# Variants of an antibody Fv against holo-[acyl-carrier-protein] synthase

Target, holo-[acyl-carrier-protein] synthase: MIVGIGIDIVELERIRSLLERSRKFPERILTPREKAQFGELPPARQAEFLAGRFAAKEAYAKALGTGIGRHLSFQDIEIVSDEHGKPSIAARRDGETVHLSISHSRDYAVAQVVIERLGPMTPADACHG

Starting Fv, numbered sequentially along each chain: VH: QVQLVQSGAEVKKPGASVKVSCKASGYTSTTYRTEWVRQAPRQGLEWMGEIHDIEGRTRLNQKFKDRVTMTRDTSTSTVYMELSSLRSEDTAVYYCARKEIEKRDFYWGQGTLVTVSS VL: DIVMTQTPLSLSVTPGQPASISCRSSQSDNYLDLLSVSYWYLHKPGQPPQLLIYEDSNRTSGVPDRFSGSGSGTDFTLKISRVEAEDVGVYYCMQGFDETSTFGGGTKVEIK

This is the structural model for those sequences.
């Protein structure tokens, strides 16, 4: 059953502006593996990639109901690609299946996360974290 | 070597507008942003906003958002800051500063005194 | 609205002694503001402000190595390892946030 849904939309121009003001911005958002992918992209694609990952991590935090903060940072969430290039979230809570979709337009990146849990939720399942 | 030259001092009455220019001299082939900072007498520095030299996009301090307009003329390497509905509290020295994005070079104008007196 | 608190308000320093200035921003609900970077300026009357430190810890070209910046997030520090006569003036921190930038209130540095 679905236990959480999150969506996030971010303007690409805001991401471009932050990249221009701070070379530390990607390091604060991306995991080491994601930063390696980012570094291989042309500058025009770097902003798009970063915006997509930012939106995805925000959407996941919304789906959990916690937001990004003290107990869940951008570094705790990693987006990986499967053999077909489809993005997915690697870090998950036990017993949960996480679905992720990322889309871009010229001006925006959007991400949606759906969290499913198999079977009825029990007190032990609810406290596992 | 880049130099920023601002327009001269101005005296204005409350309710008027002022438009301060900031012209870059010297050659550049890089992208930059121009920021505007002011200091009223016996006050600290106050950030007013910035404008991207080529794209013309702005970030504005919310305090001034409905009274300030920033524009540029790329053909003359000049940026402008216009402040409308002037008040006595707007009496200040207004500085422009150029931040070159790729090179991280920073340049300042000489300042423009704007006096608003009733 | 984000508030920048700069301490101390003034310093009187014996030449050759160190000085330290702190800057703290209030927390924001906009997470992009928490990813802001800091800048440090020196302003002497009759001159334009001088940028000393950009992006938290980088010295601007021509700034002596006795100046150093540190910190991240909401807490930032400027240190002067040995204060010299030409270092007098008012020091300002500034943080660049997502849609705005904000200066601290300033710290006046004087020689004893």
């Amino acid at each position: 059953m679905i236990v959480g849904i999150g969506i996030d939309i971010v303007e690409l121009e805001r991401i471009r502006s932050l990249l221009e003001r701070s070379r530390k911005f990607p390091e604060r958002i991306l995991t080491p593996r994601e930063k390696a992918q980012f570094g291989e992209l042309p500058p025009a694609r770097q902003a798009e990639f970063l915006a997509g990952r930012f939106a995805a991590k925000e959407a996941y935090a919304k789906a959990l109901g916690t937001g990004i903060g003290r107990h869940l940072s951008f570094q705790d969430i990693e987006i990986v690609s499967d053999e077909h290039g489809k993005p997915s979230i690697a870090a998950r809570r036990d017993g949960e299946t996480v679905h992720l979709s990322i889309s871009h337009s010229r001006d925006y990146a959007v991400a949606q996360v759906v969290i499913e849990r198999l079977g009825p939720m029990t007190p032990a399942d609810a406290c596992h974290g | 070597q880049v130099q920023l030259v601002q327009s001269g001092a101005e005296v204005k009455k409350p309710g008027a507008s002022v438009k301060v220019s900031c012209k870059a001299s010297g050659y550049t082939s890089t992208t930059y942003r121009t920021e505007w900072v002011r200091q009223a007498p016996r006050q600290g520095l106050e950030w007013m906003g910035e404008i991207h030299d080529i794209e013309g996009r702005t970030r504005l301090n919310q305090k001034f958002k409905d009274r300030v307009t920033m524009t540029r003329d790329t053909s003359t390497s000049t940026v402008y800051m216009e402040l409308s509905s002037l008040r006595s509290e707007d009496t200040a020295v207004y500085y422009c500063a150029r931040k070159e994005i790729e090179k991280r070079d920073f340049y300042w104008g000489q300042g423009t005194l704007v006096t608003v007196s009733s | 609205d984000i508030v920048m608190t700069q301490t101390p308000l003034s310093l009187s320093v014996t030449p050759g002694q160190p000085a330290s200035i702190s800057c703290r921003s209030s927390q924001s609900d906009n997470y992009l503001d928490l990813l802001s970077v800091s800048y440090w300026y020196l302003h002497k009357p009759g001159q334009p402000p001088q940028l000393l430190i950009y992006e938290d810890s980088n010295r601007t070209s021509g700034v002596p190595d006795r100046f150093s910046g540190s910190g991240s997030g909401t807490d930032f520090t400027l240190k002067i390892s040995r204060v010299e006569a030409e270092d007098v003036g008012v020091y300002y921190c500034m943080q660049g946030f997502d849609e705005t930038s904000t200066f601290g209130g300033g710290t006046k540095v004087e020689i004893k």

All structures and binding outcomes described here were computed predictions, not experimental measurements.

## 1. VL E55R

For the VL E55R mutant, predicted binding to the target deteriorated. The CDR-L2 glutamate had only grazed target R21, S22, R23 and K24, and the mutant could not be placed reliably. Arginine was plausibly repelled by this basic stretch. The starting Fv remained the baseline.

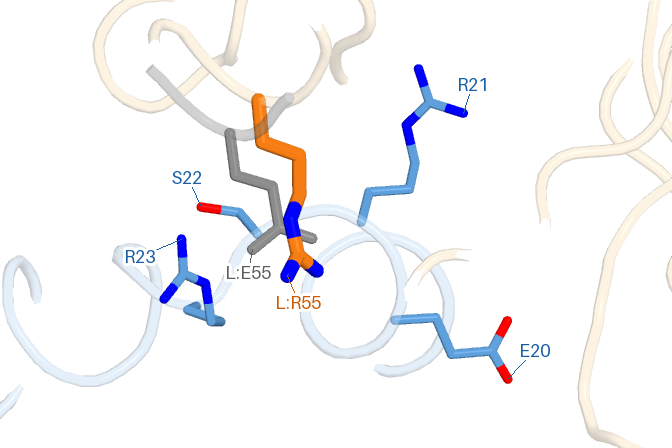
VL E55R with target E20, R21, S22 and R23, showing the old side chain in gray, the new in orange and target residues in blue. Dashes in these pictures mark polar contacts in a single prediction; the discussion ignores those that don't recur across predictions.

## 2. VH E55K

The VH E55K mutant was predicted to bind more tightly than the baseline. The CDR-H2 glutamate had sat near the like-charged target E13, whereas lysine lay against E13 and formed salt bridges with both E13 and E20. Turning repulsion into attraction probably explained the gain. VL Y31 also acquired a hydrogen bond to target E58. This mutant became the baseline.

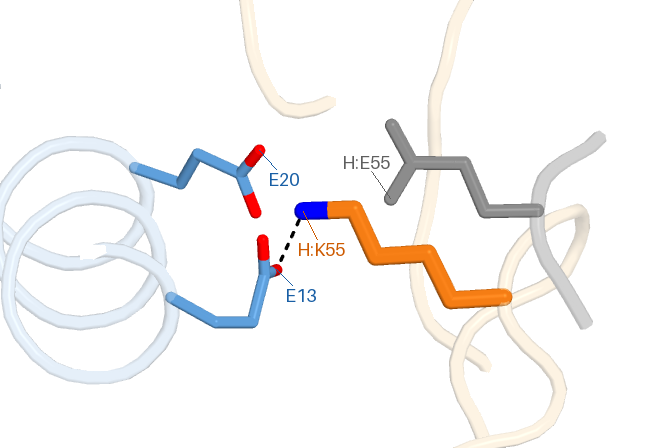
VH E55K with target E13 and E20.

## 3. VH I101T

With VH I101T, the modelled complex stayed about as stable as before. Isoleucine and threonine both rested against target E20, suggesting that this CDR-H3 contact tolerated a smaller, polar side chain. VL D98 gained contact with target L18, while VH K55 lost its salt bridge to target E20. The edit was not retained.

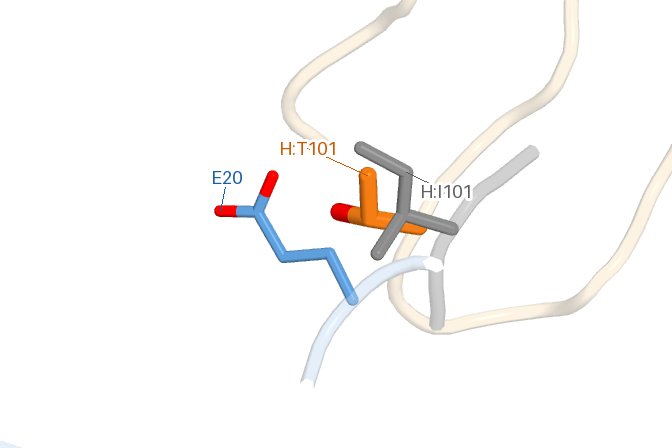
VH I101T with target E20.

## 4. VL L35Q

For VL L35Q, the predicted outcome was a loss of affinity. The CDR-L1 leucine had packed against target F25, and no dependable binding geometry emerged for the mutant. A polar amide was probably a poorer partner for the aromatic ring. Leucine was kept.

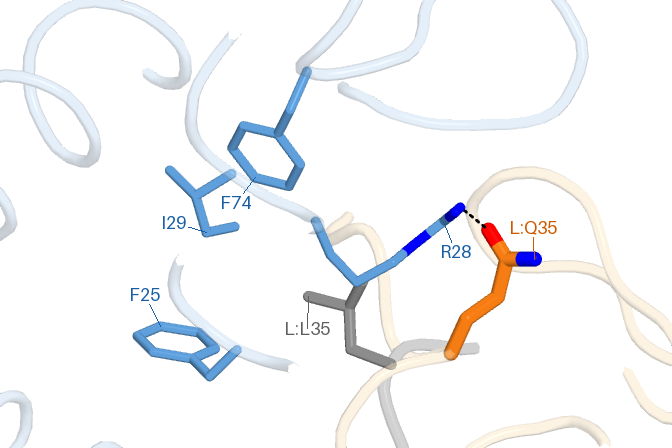
VL L35Q with target F25, R28, I29 and F74.

## 5. VL D98R

For the VL D98R mutant, predicted binding deteriorated sharply. The CDR-L3 aspartate had formed a salt bridge with target R14 and a backbone hydrogen bond to target R21. The mutant's placement was uncertain, but charge reversal would be expected to replace the ion pair with repulsion. The baseline was unchanged.

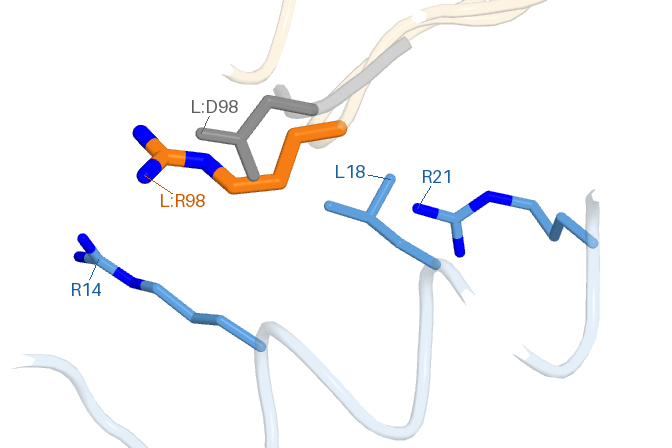
VL D98R with target R14, L18 and R21.

## 6. VH T34M

The VH T34M mutant was predicted to bind less tightly than the baseline. Neither residue at this CDR-H1 position contacted the target consistently, so any effect was presumably indirect. VL V37 gained contact with target K24, but VH I101 lost its packing against target E20, and VH E102 and R104 lost hydrogen bonds to target R23 and E20, respectively. The larger methionine may have displaced CDR-H3, and it was not retained.

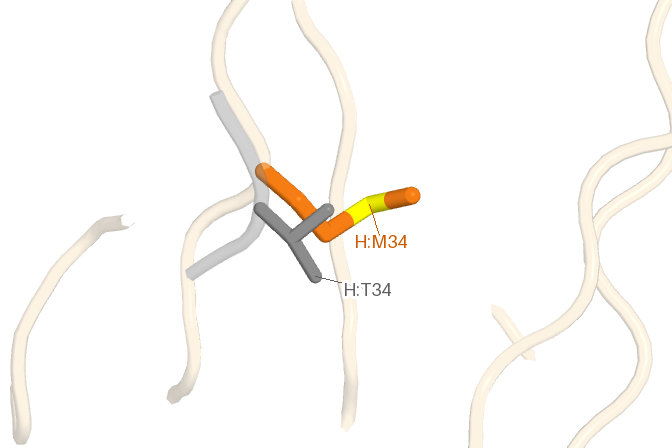
VH T34M, with no target residue near enough to be drawn.

## 7. VL E55W

Owing to VL E55W, the modelled complex weakened. In this baseline, the glutamate had accepted a hydrogen bond from the target R23 backbone. Tryptophan's side chain cannot fill that role, a possible cause of the loss, although the mutant gave no reliable pose to examine. Glutamate was kept.

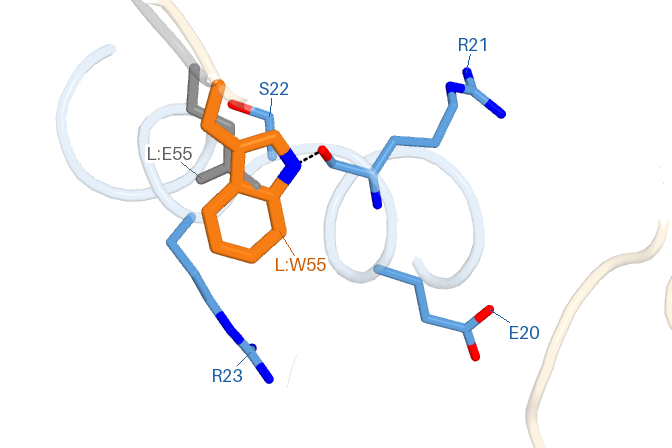
VL E55W with target E20, R21, S22 and R23.

## 8. VH R33L

For VH R33L, the predicted outcome was a gain of affinity. The CDR-H1 arginine had hydrogen-bonded to the target S17 backbone and both packed and ion-paired with target E20, but it also lay near the positively charged target R21. Leucine merely brushed E20 and R21, while VH R57 gained a salt bridge to target E13. Relief of repulsion may have outweighed the lost contacts. VH R33L/E55K became the baseline.

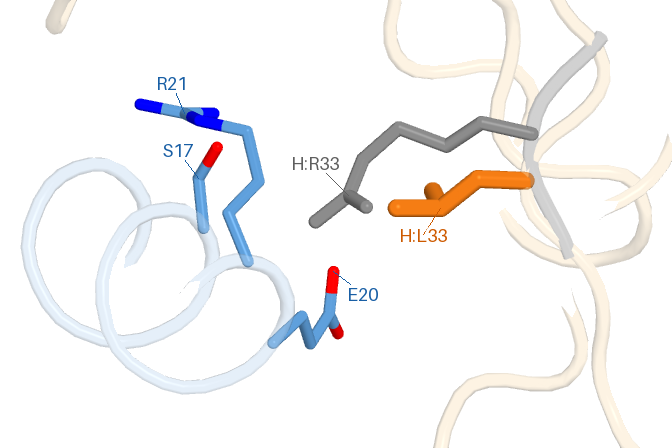
VH R33L with target S17, E20 and R21.

## 9. VH E102K

For the VH E102K mutant, predicted binding deteriorated greatly. The CDR-H3 glutamate had only lightly touched target R23, and lysine made no persistent contact. VH L33 gained packing with target R21, but VL Y31 lost its hydrogen bond to target E58 and VL L34 its packing with target R28. Local contacts did not explain so large a loss, though longer-range repulsion from R23 may have contributed. The edit was discarded.

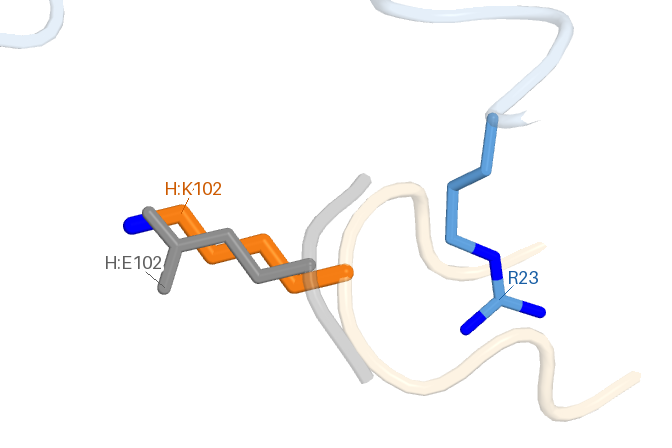
VH E102K with target R23.

## 10. VL S36N

The VL S36N mutant was expected to bind more weakly than the baseline. Both residues at this CDR-L1 position made a backbone hydrogen bond to target R28, so the direct contact did not account for the difference. VL Y31 stopped packing against target E58, perhaps because the larger asparagine shifted the loop. Serine was kept.

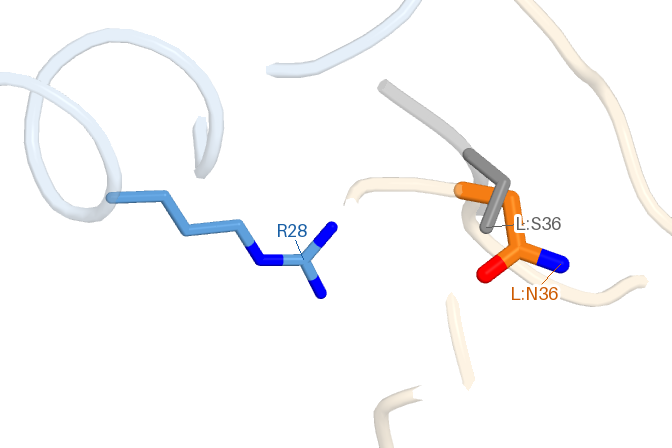
VL S36N with target R28.

## 11. VL G96D

Owing to VL G96D, the modelled complex strengthened. The CDR-L3 glycine had made no lasting target contact, whereas aspartate formed a salt bridge with target R21. Supplying a counter-charge to this arginine probably drove the gain, and VL D33 also acquired a backbone hydrogen bond to target R28. The edit joined VH R33L/E55K in the baseline.

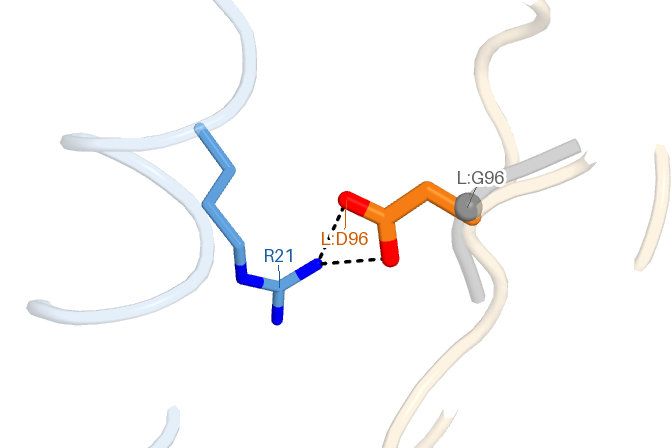
VL G96D with target R21.

## 12. VH R104Y

For VH R104Y, the predicted outcome was reduced affinity. The CDR-H3 arginine had hydrogen-bonded to the target E20 backbone and lain against target R23 despite their like charges. Tyrosine kept that packing and bonded instead to the backbone of target R21 and R23.

VH K99 gained a hydrogen bond to target R21, and VL L32 met target R14 and L18. However, hydrogen bonds from VL Y31 to target E58 and from VL D33 and L34 to target R28 disappeared, possibly outweighing the gains. Arginine was kept.

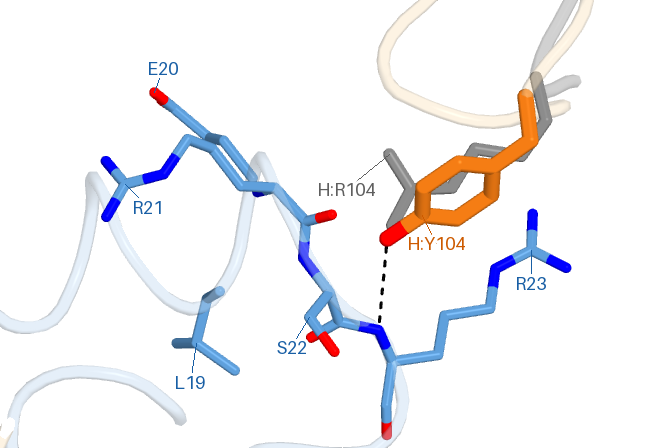
VH R104Y with target L19, E20, R21, S22 and R23.

## 13. VH L33Y

For the VH L33Y mutant, predicted binding fell steeply. Leucine had rested against target E20, whereas tyrosine met target R21. VL V37 and E55 gained contact with target S22, but VH R57 lost its packing with target S17, and target R23 lost its hydrogen bond with VH E102 and its packing with VH R104. The bulky ring may have pushed neighbouring VH loops out of position. Leucine stayed in the baseline.

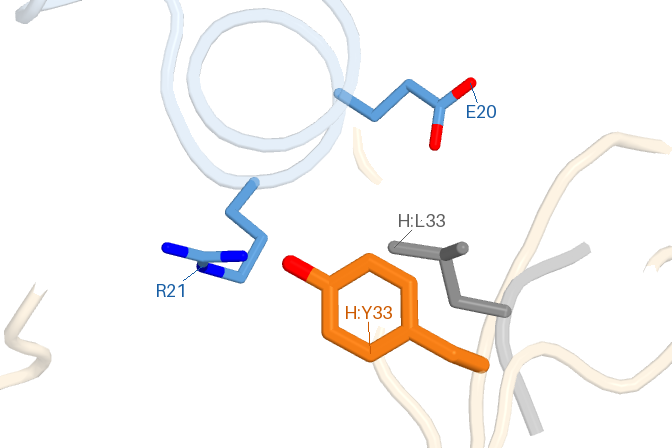
VH L33Y with target E20 and R21.

## 14. VL E55W

Rebuilt on the current baseline, the VL E55W mutant was predicted to bind far more weakly than that baseline. Tryptophan exchanged the glutamate's hydrogen bond to the target R23 backbone for one to the R21 backbone, and packed against S22, R23 and K24.

VH E102 gained a salt bridge to target R23, but VH K55 lost its bridge to target E13, and VH R104 lost its hydrogen bond to target E20 and its packing with R23. Accommodating the indole apparently cost more than its contacts returned. The edit was discarded.

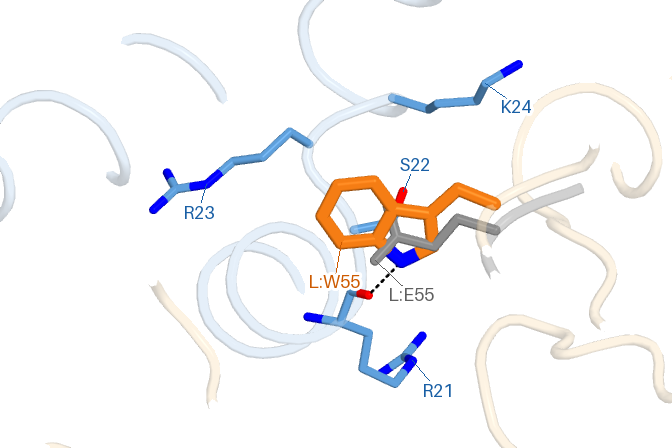
VL E55W with target R21, S22, R23 and K24.

## 15. VL D96I

Owing to VL D96I, the modelled complex weakened greatly. Isoleucine lay against target R21 but could not reproduce the aspartate's salt bridge, suggesting that charge mattered more than filling space here. VL L32 gained contacts with target R14, L18 and F54, while VL D33 and L34 lost their hold on target R28. Aspartate was kept.

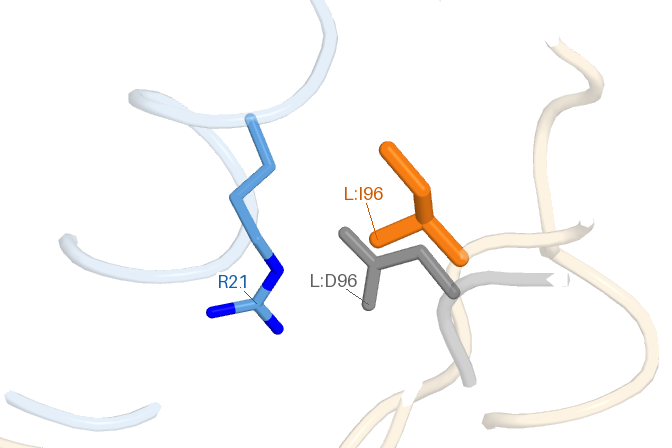
VL D96I with target R21.

## 16. VH E102D

For VH E102D, the predicted outcome was a loss of affinity. Aspartate preserved the charge and the backbone hydrogen bond to target R23. VL V37 and F97 gained contacts with target S22 and R21, respectively, while VL D33 lost its hydrogen bond to target R28 and VL L34 its packing with target I29. The direct contact offered no explanation, although side-chain length may have mattered alongside charge. The baseline was unchanged.

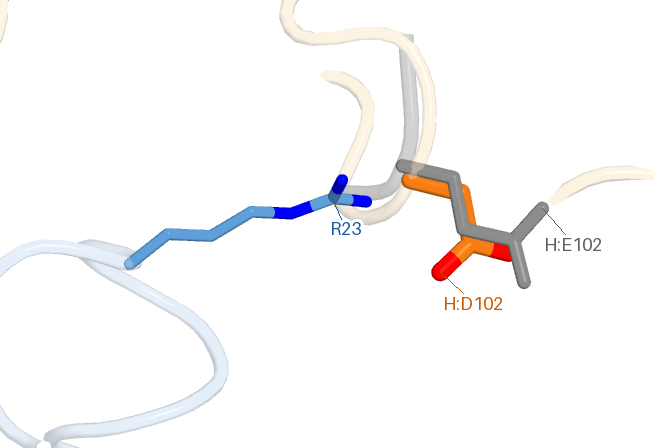
VH E102D with target R23.

## 17. VH K103W

For the VH K103W mutant, predicted binding deteriorated. The CDR-H3 lysine had scarcely reached target R23, and tryptophan made no consistent contact. VL E55 gained contacts with target S22 and K24, as did VL F97 with target R21. However, the flanking VH E102 and R104 lost their hydrogen bonds to target R23 and E20, and R104 no longer packed against R23, suggesting that the large ring disturbed the loop. Lysine was kept.

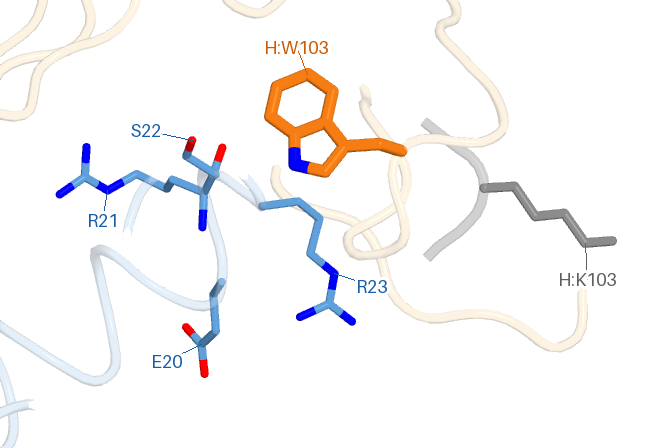
VH K103W with target E20, R21, S22 and R23, with the old binder superposed on the new pose.

## Best design and interface preferences

The best design combined VH R33L/E55K with VL G96D. It was predicted to bind far better than the starting Fv, with moderate confidence in the modelled interface.

Its sequence: VH: QVQLVQSGAEVKKPGASVKVSCKASGYTSTTYLTEWVRQAPRQGLEWMGEIHDIKGRTRLNQKFKDRVTMTRDTSTSTVYMELSSLRSEDTAVYYCARKEIEKRDFYWGQGTLVTVSS VL: DIVMTQTPLSLSVTPGQPASISCRSSQSDNYLDLLSVSYWYLHKPGQPPQLLIYEDSNRTSGVPDRFSGSGSGTDFTLKISRVEAEDVGVYYCMQDFDETSTFGGGTKVEIK

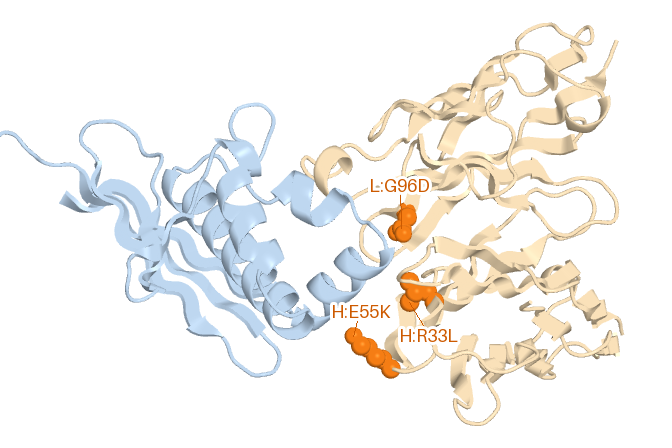
The whole final complex, with the target in pale blue, the binder in pale orange and side chains differing from the start as orange spheres.

The predictions favored matching charge locally. Basic VH K55 and R57 faced the target's helical E13 and E20, while acidic VL D96 paired with target R21, VL D98 with target R14, and VL D56 with target K24 and R28. Glutamate was preferred at VL 55 and VH 102, beside target R23, and arginine at VH 104, where it bonded to the target E20 backbone.

They also favored nonpolar packing by CDR-L1, where VL Y31, L34 and L35 covered target F25, I29, I68 and F74, although only L35 of these was varied. Serine was preferred to asparagine at VL 36, leucine to arginine or tyrosine at VH 33, and VH 101 accepted isoleucine or threonine.

The predictions disfavored added positive charge near the target's arginines, a polar replacement for VL L35, a hydrophobic one for VL D96, and extra bulk at VH 34, VH 103 or VL 55, even where new contacts appeared.